# Designing a Nanobody against a DUF2693 Domain-Containing Protein

The target is a DUF2693 domain-containing protein.

Target sequence: MATNFKNQMRELMKQAWMLVKVYGFSMADAMKQAWQVLKLKAALKKGVVKFFYQKLNGEIRCTWGTLKEDLIPETKGTERKKNDSLITYYDNEKAAFRSFKIANLIKVG

Starting nanobody, numbered sequentially along the chain: QVQLQESGGGLVQPGGSLRLSCAASGSLASIDLAGWYRQPPGKQREWVATISKRGSTEYADSVKGRFAISRDNAKNTVYLQMNDLKPEDTAVYYCNAVQGRRPSWGQGTQVTVSS

Folding the sequences together gives this model.
């Protein structure tokens, strides 16, 4: 528990600084956004999650997605490309993997 | 490529039950994910339920507790048991199967819930 909390805070601060540096967030807004991203990432690993984000064309997407190992299709090598500015998820509604920028996350739930 | 054929749709009164079947051409055991989707009149297709290769299930909030997805690999069939049906459950129901990165879709079966 204490070790998990410290790791969460480290990840939170890393995400917040990236949002400030790359996307021009204020630190207060970056912290709020980073908490939503952390919450979403944790929830995706546990099951199917409803969430909202803004697409590149400006429209809002509401979707159900997951990254729980038993709920995603098997892919070659199970490669997961690290990109700290993106979330990749299996979109249950489209039956396909999708990605979006963490800066564009609107809400979870 | 797996071909899917849904059956079991029909007209039912509110509070009633139906069981949908989805017959697969080829081995269902090789399918990573199977699921049910629905398209209500005038709306986009929406996810209803998923069952994994190992039998884990997930449901959309609107059907949780009322619908149950299952699979029978020996019969190459996926089922959707629908209980306590409501008018808002009226839709064309589609079966889906995903193997690796390749989804397959059935042609749909109509479910109408009306008094």
């Amino acid at each position: 528990m204490a070790t998990n909390f410290k790791n969460q805070m480290r990840e939170l601060m890393k995400q917040a600084w990236m949002l400030v540096k790359v996307y021009g967030f204020s630190m207060a807004d970056a912290m709020k956004q980073a908490w939503q991203v952390l919450k979403l990432k944790a929830a995706l690993k546990k099951g199917v999650v409803k969430f909202f984000y803004q697409k590149l064309n400006g429209e809002i997407r509401c979707t159900w997605g997951t990254l729980k190992e038993d709920l995603i299709p098997e892919t070659k090598g199970t490669e997961r490309k690290k990109n700290d500015s993106l979330i990749t998820y299996y979109d249950n509604e489209k039956a396909a993997f999708r990605s979006f920028k963490i800066a564009n996350l609107i809400k979870v739930g | 490529q797996v071909q899917l054929q849904e059956s079991g749709g029909g007209l039912v009164q509110p509070g009633g039950s139906l069981r949908l079947s989805c017959a697969a051409s080829g081995s269902l055991a090789s399918i990573d994910l199977a699921g049910w989707y629905r398209q209500p009149p005038g709306k986009q297709r929406e996810w209803v339920a998923t069952i994994s290769k190992r039998g884990s299930t997930e449901y959309a909030d609107s059907v949780k507790g009322r619908f149950a997805i299952s699979r029978d690999n020996a019969k190459n069939t996926v089922y959707l048991q629908m209980n306590d049906l409501k008018p808002e459950d009226t839709a064309v129901y589609y079966c889906n199967a995903v193997q690796g990165r390749r989804p397959s879709w059935g042609q749909g079966t109509q479910v109408t819930v009306s008094s």

Every structure and every judgment of binding below was computed, by a structure prediction model that scored the interface; nothing was measured.

## 1. V98L

The first mutation, V98L in CDR3, was made on the starting design, which served as the first running best. It scored far below it, so V98 stayed. V98 had rested against the target's P73, while L98 was given no pose the model trusted. Both side chains are hydrophobic, so the extra size of leucine may be what was poorly tolerated.

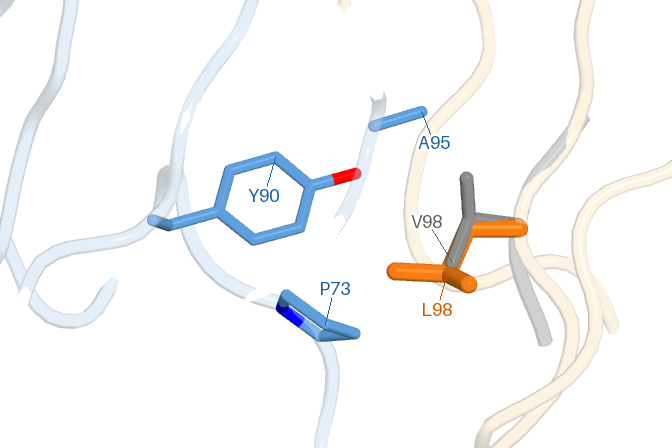
Close-up of V98L, with the old side chain in gray, the new one in orange and the target's P73, Y90 and A95 in blue. Here and below, any dashes link polar atoms that lie close in one sampled model; the description keeps to bonds found in a majority of the models.

## 2. D32W/P103Y

This step joined D32W in CDR1 to P103Y in CDR3. The pair came out far behind in the prediction and was dropped. D32 had touched the target's P73 and E74, and its side chain had hydrogen-bonded to the backbone of E74, despite the like charge nearby. P103 had only grazed A95. The variant's own placement was uncertain. Tryptophan cannot replace the lost acid, which may have contributed, but the two changes cannot be separated.

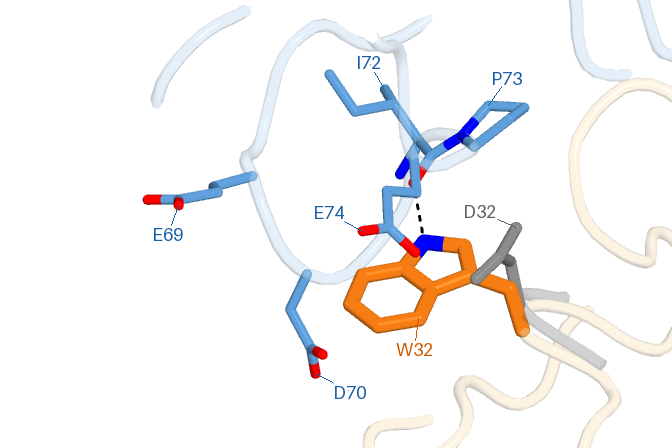
Close-up of D32W with the target's E69, D70, I72, P73 and E74.

## 3. D32I

Here D32I was tried alone. It scored below the running best, by a plain rather than a large margin, and D32 was kept. The model offered no dependable position for I32. Isoleucine's side chain cannot form hydrogen bonds, so the likely cost was the bond from D32 to the backbone of the target's E74.

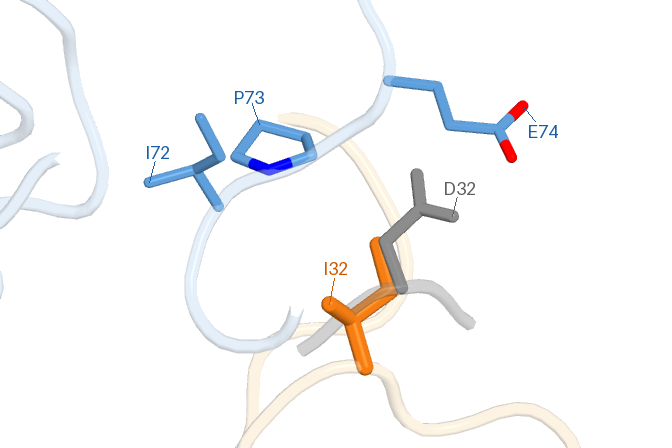
Close-up of D32I with the target's I72, P73 and E74.

## 4. R54N/V98G

R54N in CDR2 was combined with V98G in CDR3. By the model, the double mutant was much less likely to bind, and neither change was carried forward. R54 had lain against the target's D70, and V98 against P73. No reliable pose showed what replaced them. Asparagine lacks arginine's positive charge, which plausibly suited the acidic D70, though the loss cannot be assigned to either mutation.

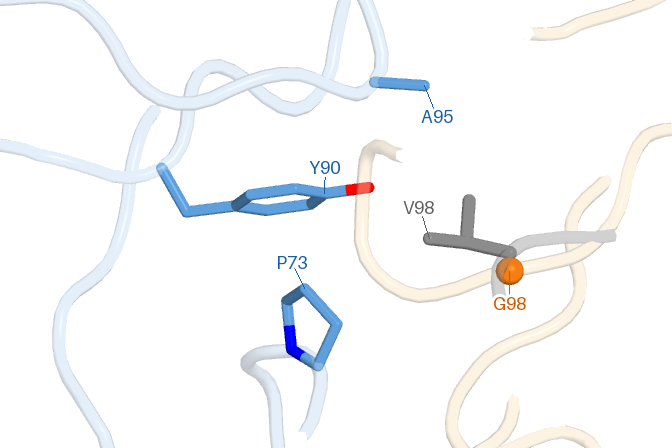
Close-up of V98G, laid onto the earlier design's pose, with the target's P73, Y90 and A95.

## 5. D32K

D32K reversed the charge at position 32. The variant ranked behind the running best, again by a plain margin, and was set aside. On charge alone, lysine might have been expected to suit the target's E74 better than aspartate did. The prediction disagreed, and with K32 not confidently placed, the contacts do not explain why.

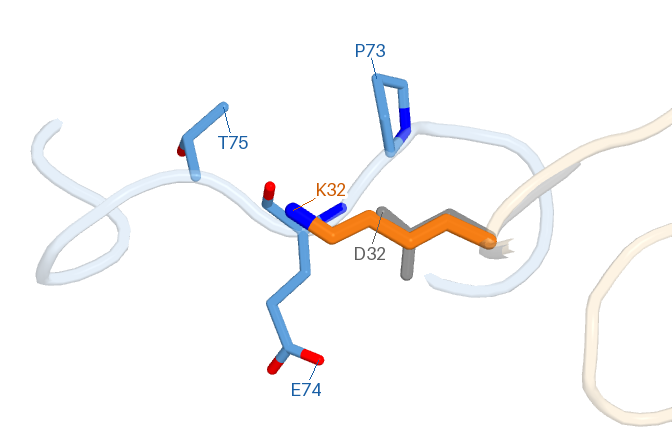
Close-up of D32K, laid onto the earlier design's pose, with the target's P73, E74 and T75.

## 6. L33F/S56G/R101N

Three mutations came together: L33F in CDR1, S56G in CDR2 and R101N in CDR3. The result was worse than the running best, and all three were discarded. L33 had packed among the target's L71, I72, P73 and Y90; S56 had hydrogen-bonded to D70; R101 had only skimmed T75 and F97. Glycine has no side chain to keep the S56 bond, a possible cost, but without a trustworthy pose no single change can be blamed.

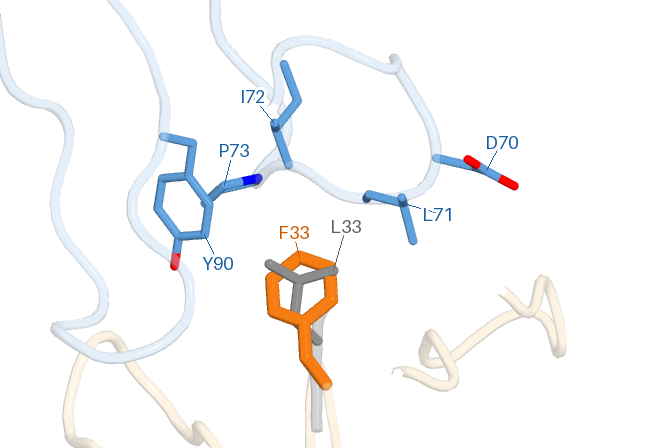
Close-up of L33F with the target's D70, L71, I72, P73 and Y90.

## 7. S56D/E58D

S56D and E58D altered two neighboring positions in CDR2. Together they scored far below the running best and were rejected. S56 had hydrogen-bonded to the target's D70, while E58 had packed on V48 and L71. The variant's contacts could not be read with confidence. A likely problem is that D56 set a negative charge near the negative D70, though E58D may also have mattered.

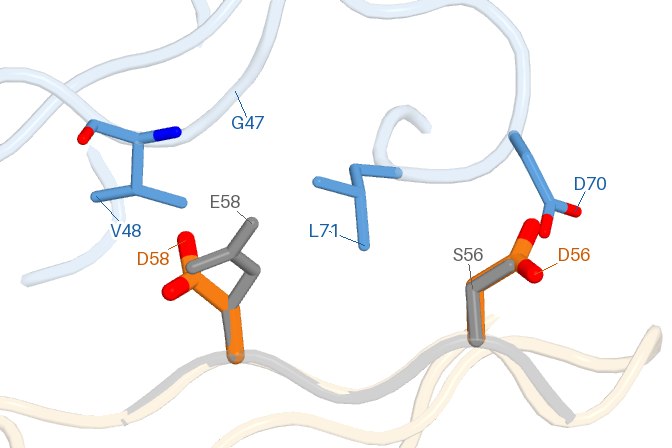
Close-up of S56D and E58D, laid onto the earlier design's pose, with the target's G47, V48, D70 and L71.

## 8. D32E/L33F

D32E and L33F changed adjacent residues in CDR1. The pair came out ahead in the prediction, and both mutations were carried forward. E32 lost the steady contacts of D32, while F33 still packed on the target's L71, I72 and P73, though no longer on Y90. Elsewhere, the binder's S52 and R54 lost contacts with D70, but its R45 gained a salt bridge with E93. That new pairing of opposite charges may have helped offset the losses; which mutation brought it about is unknown.

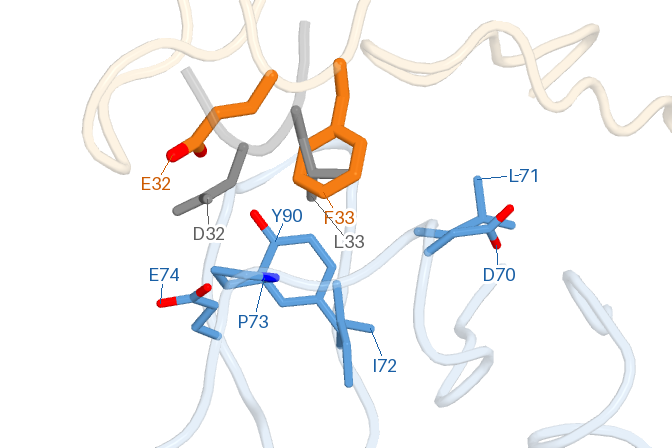
Close-up of D32E and L33F with the target's D70, L71, I72, P73, E74 and Y90.

## 9. T57S/R101N

T57S in CDR2 was paired with R101N in CDR3. This version fell far behind the running best, which stayed unchanged. T57 had no steady contact with the target, and R101 only brushed A95. Such slight contacts do not explain so large a drop, and the variant's pose was too uncertain to add a clue.

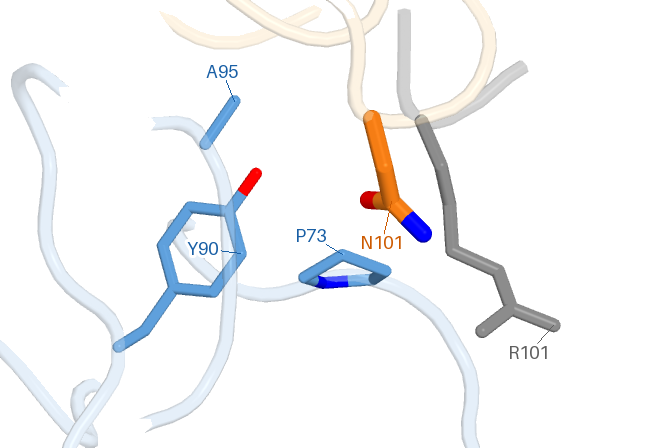
Close-up of R101N with the target's P73, Y90 and A95.

## 10. S56G/E58A/R101N

S56G and E58A in CDR2 were joined by R101N in CDR3. The triple mutant ranked above the running best, and all three changes were kept. The cost was visible: S56 gave up a hydrogen bond to the target's D70, and E58 a salt bridge with K68 and its packing on V48 and L71. The new G56, A58 and N101 touched the target only lightly. In return, the side chains of S52 and R54 hydrogen-bonded to the backbones of D70 and E69, and F33 packed on Y90. These gains may have outweighed the losses, but the three mutations share the credit.

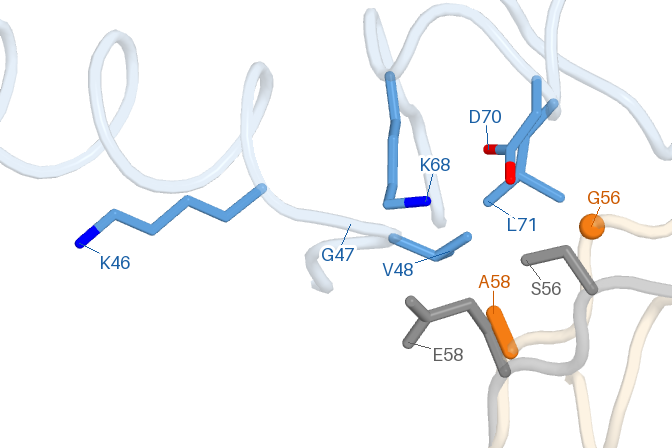
Close-up of S56G and E58A with the target's K46, G47, V48, K68, D70 and L71.

## 11. F33M

F33M was tested alone. It was far less likely to bind, by the model, and F33 remained. The phenylalanine had packed on the target's L71, I72, P73, Y90 and N92; the methionine kept only Y90. The binder's R54 also lost its packing on E74. Methionine is hydrophobic but not aromatic, so the missing ring is a reasonable suspect.

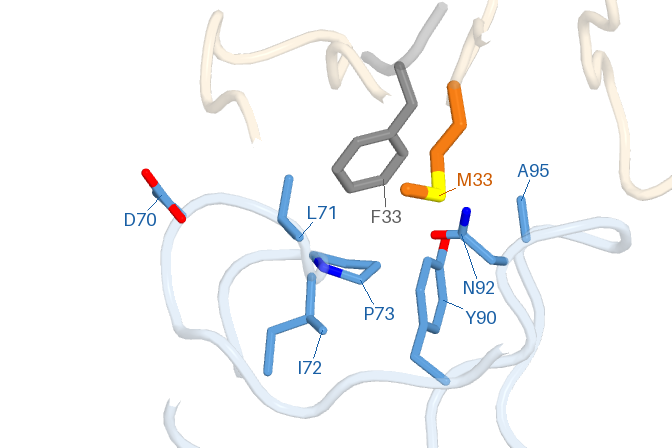
Close-up of F33M with the target's D70, L71, I72, P73, Y90, N92 and A95.

## 12. S52R/R54I/V98E

This step changed S52R and R54I in CDR2 and V98E in CDR3. The combination scored far below the running best and was abandoned. The model moved the binder to a different pose, where R52 met the target's Q54 and I106, I54 skimmed D29, and E98 packed on F52 and formed a salt bridge with K107. Left behind were S52's bond to the backbone of D70, R54's bonds to the backbones of E69 and I72, and V98's packing on A95. Isoleucine cannot make R54's polar contacts, which may have weakened the original site, but the cause is shared among three changes.

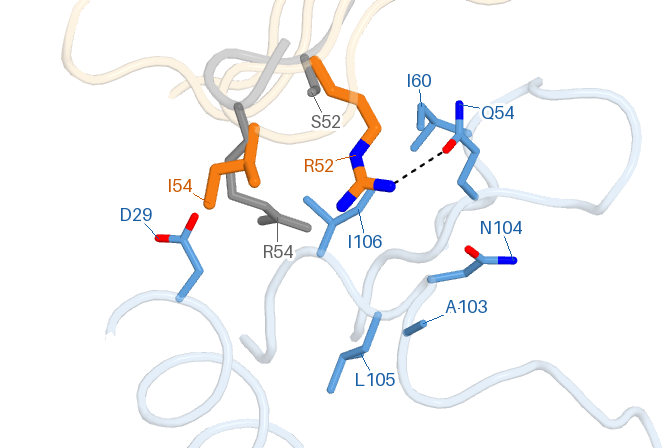
Close-up of S52R and R54I in the new pose, with the old binder laid onto it and the target's D29, Q54, I60, A103, N104, L105 and I106.

## 13. R54K/G56Y

R54K and G56Y were both placed in CDR2. The prediction put the pair far behind, and neither was retained. R54 had packed on the target's D70 and E74 and bonded to the backbones of E69 and I72, while G56 had only grazed D70 and L71. Lysine preserves the positive charge, so the bulk of tyrosine in place of glycine may be the greater problem. With no confident placement, that remains a guess.

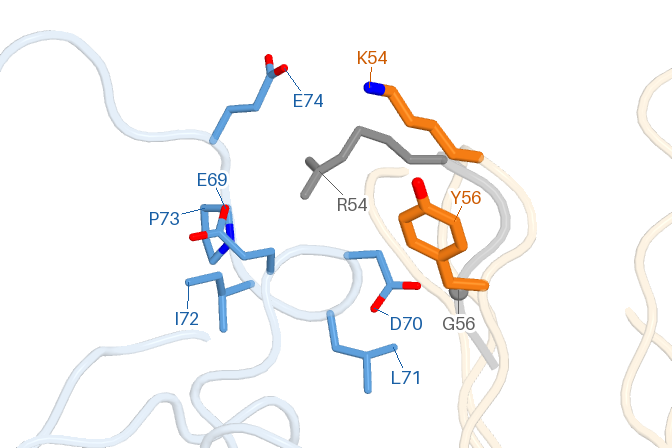
Close-up of R54K and G56Y, laid onto the earlier design's pose, with the target's E69, D70, L71, I72, P73 and E74.

## 14. F33Y/S52G/N96L

F33Y, S52G and N96L spanned all three CDRs. The result was a large drop below the running best, and none was carried forward. Y33 held on to the target's L71, Y90 and N92, with a hydrogen bond to N92, but lost I72 and P73. L96, like N96 before it, made only slight contact. G52 could no longer bond to the backbone of D70, since glycine has no side chain; this probably contributed. R54 also lost its bond to the backbone of I72.

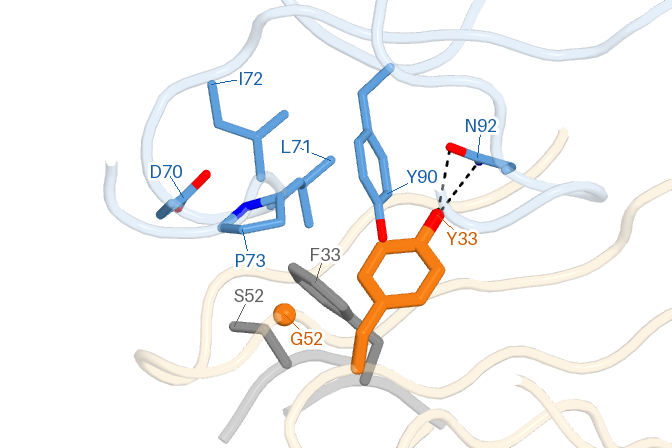
Close-up of F33Y and S52G with the target's D70, L71, I72, P73, Y90 and N92.

## 15. F33L

F33L restored the starting residue at position 33, this time alone. It scored below the running best, by a plain margin, so F33 stayed. L33 packed only on the target's Y90, giving up L71, I72, P73 and N92. Leucine is greasy enough for this surface but smaller than phenylalanine and not aromatic, which may explain its narrower reach.

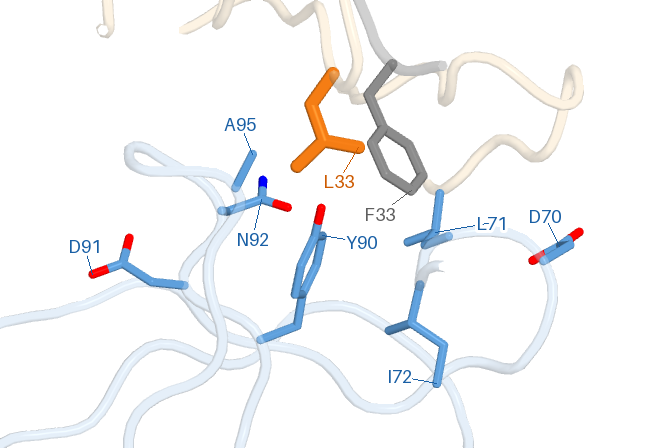
Close-up of F33L with the target's D70, L71, I72, Y90, D91, N92 and A95.

## 16. E32D/V98T/N101R

E32D and N101R returned two positions to their starting residues, while V98T was new. The trio ranked far behind the running best and was turned down. E32 and N101 had made only light contact with the target, whereas V98 had packed on A95. Threonine is close to valine in size but more polar, so it may suit A95 less well. Lacking a firm pose, the model cannot show which change did the harm.

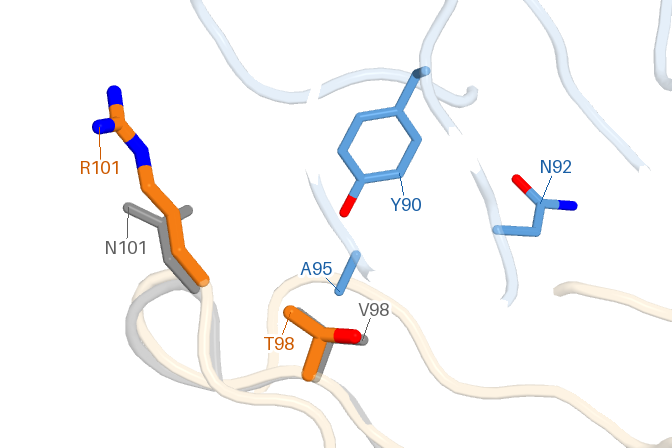
Close-up of V98T and N101R with the target's Y90, N92 and A95.

## 17. V98G

V98G was tried by itself. The model judged it more likely to bind than the running best, and G98 was carried forward. V98's packing on the target's A95 shrank to a light touch, but F33 now packed there, giving up L71, I72 and P73. The binder's E32 packed on P73, and T50 gained a hydrogen bond to N92. Removing the valine side chain may have made room for F33 to settle against A95.

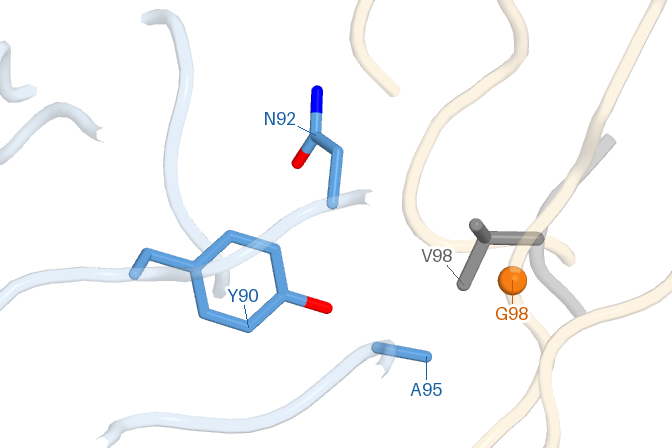
Close-up of V98G with the target's Y90, N92 and A95.

## 18. S52R/R54A/R102H

S52R and R54A in CDR2 were combined with R102H in CDR3. The set came out far behind in the prediction and was not kept. S52 had bonded to the backbone of the target's D70 and packed on L71. R54 had bonded to the backbones of E69 and I72 and formed a salt bridge with E74; R102 had merely brushed A95. Alanine can make neither hydrogen bonds nor salt bridges through its side chain, a likely part of the loss, although the mutations were not tested apart.

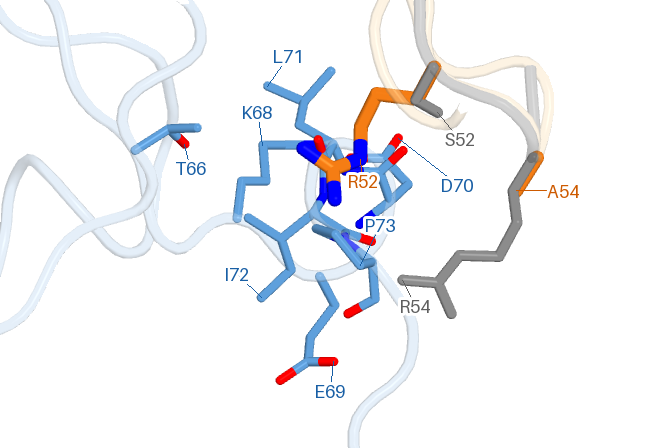
Close-up of S52R and R54A, laid onto the earlier design's pose, with the target's T66, K68, E69, D70, L71, I72 and P73.

## 19. E32D/R102G

E32D in CDR1 was paired with R102G in CDR3. Their score was far below that of the running best, which therefore stood. D32 still packed on the target's P73, and G102 still made only light contact, with K94 and A95. The clearest loss was the salt bridge between the binder's R45 and the target's E93. Losing that attraction may have hurt, but it hardly seems enough to explain the size of the drop.

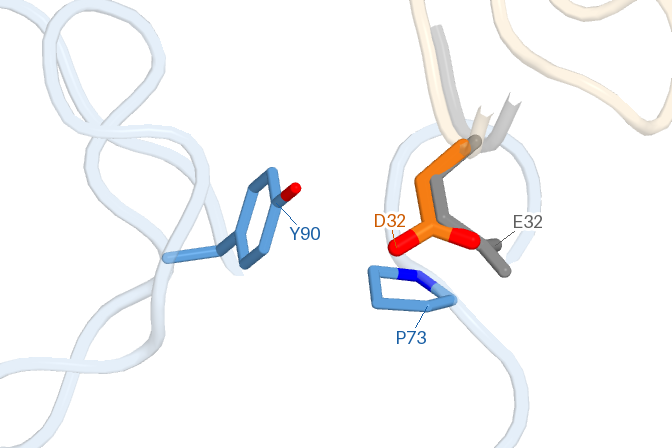
Close-up of E32D with the target's P73 and Y90.

## The final design

The best design overall was the one reached with V98G. It carries D32E, L33F, S56G, E58A, V98G and R101N, and it scored far above the starting design, with a confidently predicted interface.

Final sequence: QVQLQESGGGLVQPGGSLRLSCAASGSLASIEFAGWYRQPPGKQREWVATISKRGGTAYADSVKGRFAISRDNAKNTVYLQMNDLKPEDTAVYYCNAGQGNRPSWGQGTQVTVSS

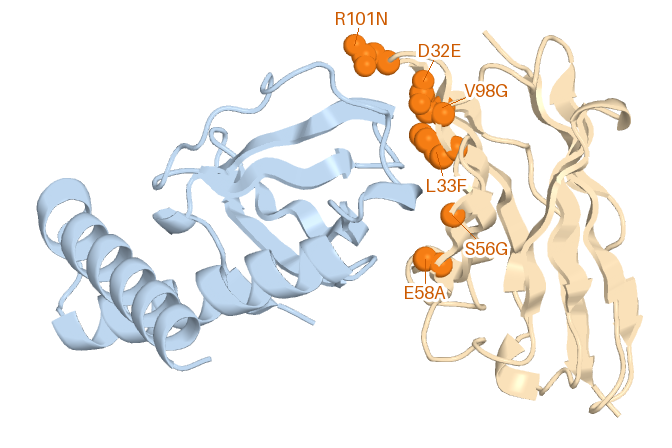
The whole final complex, with the target in pale blue, the binder in pale orange and the side chains that differ from the start as orange spheres.

## What this target wants from a binder

The predictions favor a binder that joins an aromatic side chain to well-placed polar and charged ones. Position 33 is the clearest case: phenylalanine packs on the target's Y90, N92 and A95, and both leucine and methionine scored worse when tested alone. Tyrosine also lost, but only in company.

In CDR2, S52 and R54 appear to hold the target's E69 to E74 stretch. A small hydroxyl side chain at 52 bonds to the backbone of D70, while arginine at 54 reaches the backbones of E69 and I72 and pairs with the acidic E74. Every replacement tried at either position lost, though always alongside other changes. In the framework, R45 offers a matching positive charge to E93.

Small residues seem to suit positions 56, 58 and 98. Glycine at 98 helped when tested alone in the later design, although it had failed earlier beside R54N; leucine there scored far worse in the starting design. G56 and A58 entered together with N101, so their separate worth is unknown, and N101 also appeared in losing combinations.

Position 32 seems to favor an acid: isoleucine and lysine each lost alone. Glutamate is in the best design, but its advantage over aspartate was never isolated.

What the predictions advise against is a non-aromatic residue at 33, loss of the polar side chains at 52 and 54, and, more tentatively, added negative charge near the target's D70 or bulk at 56 and 98.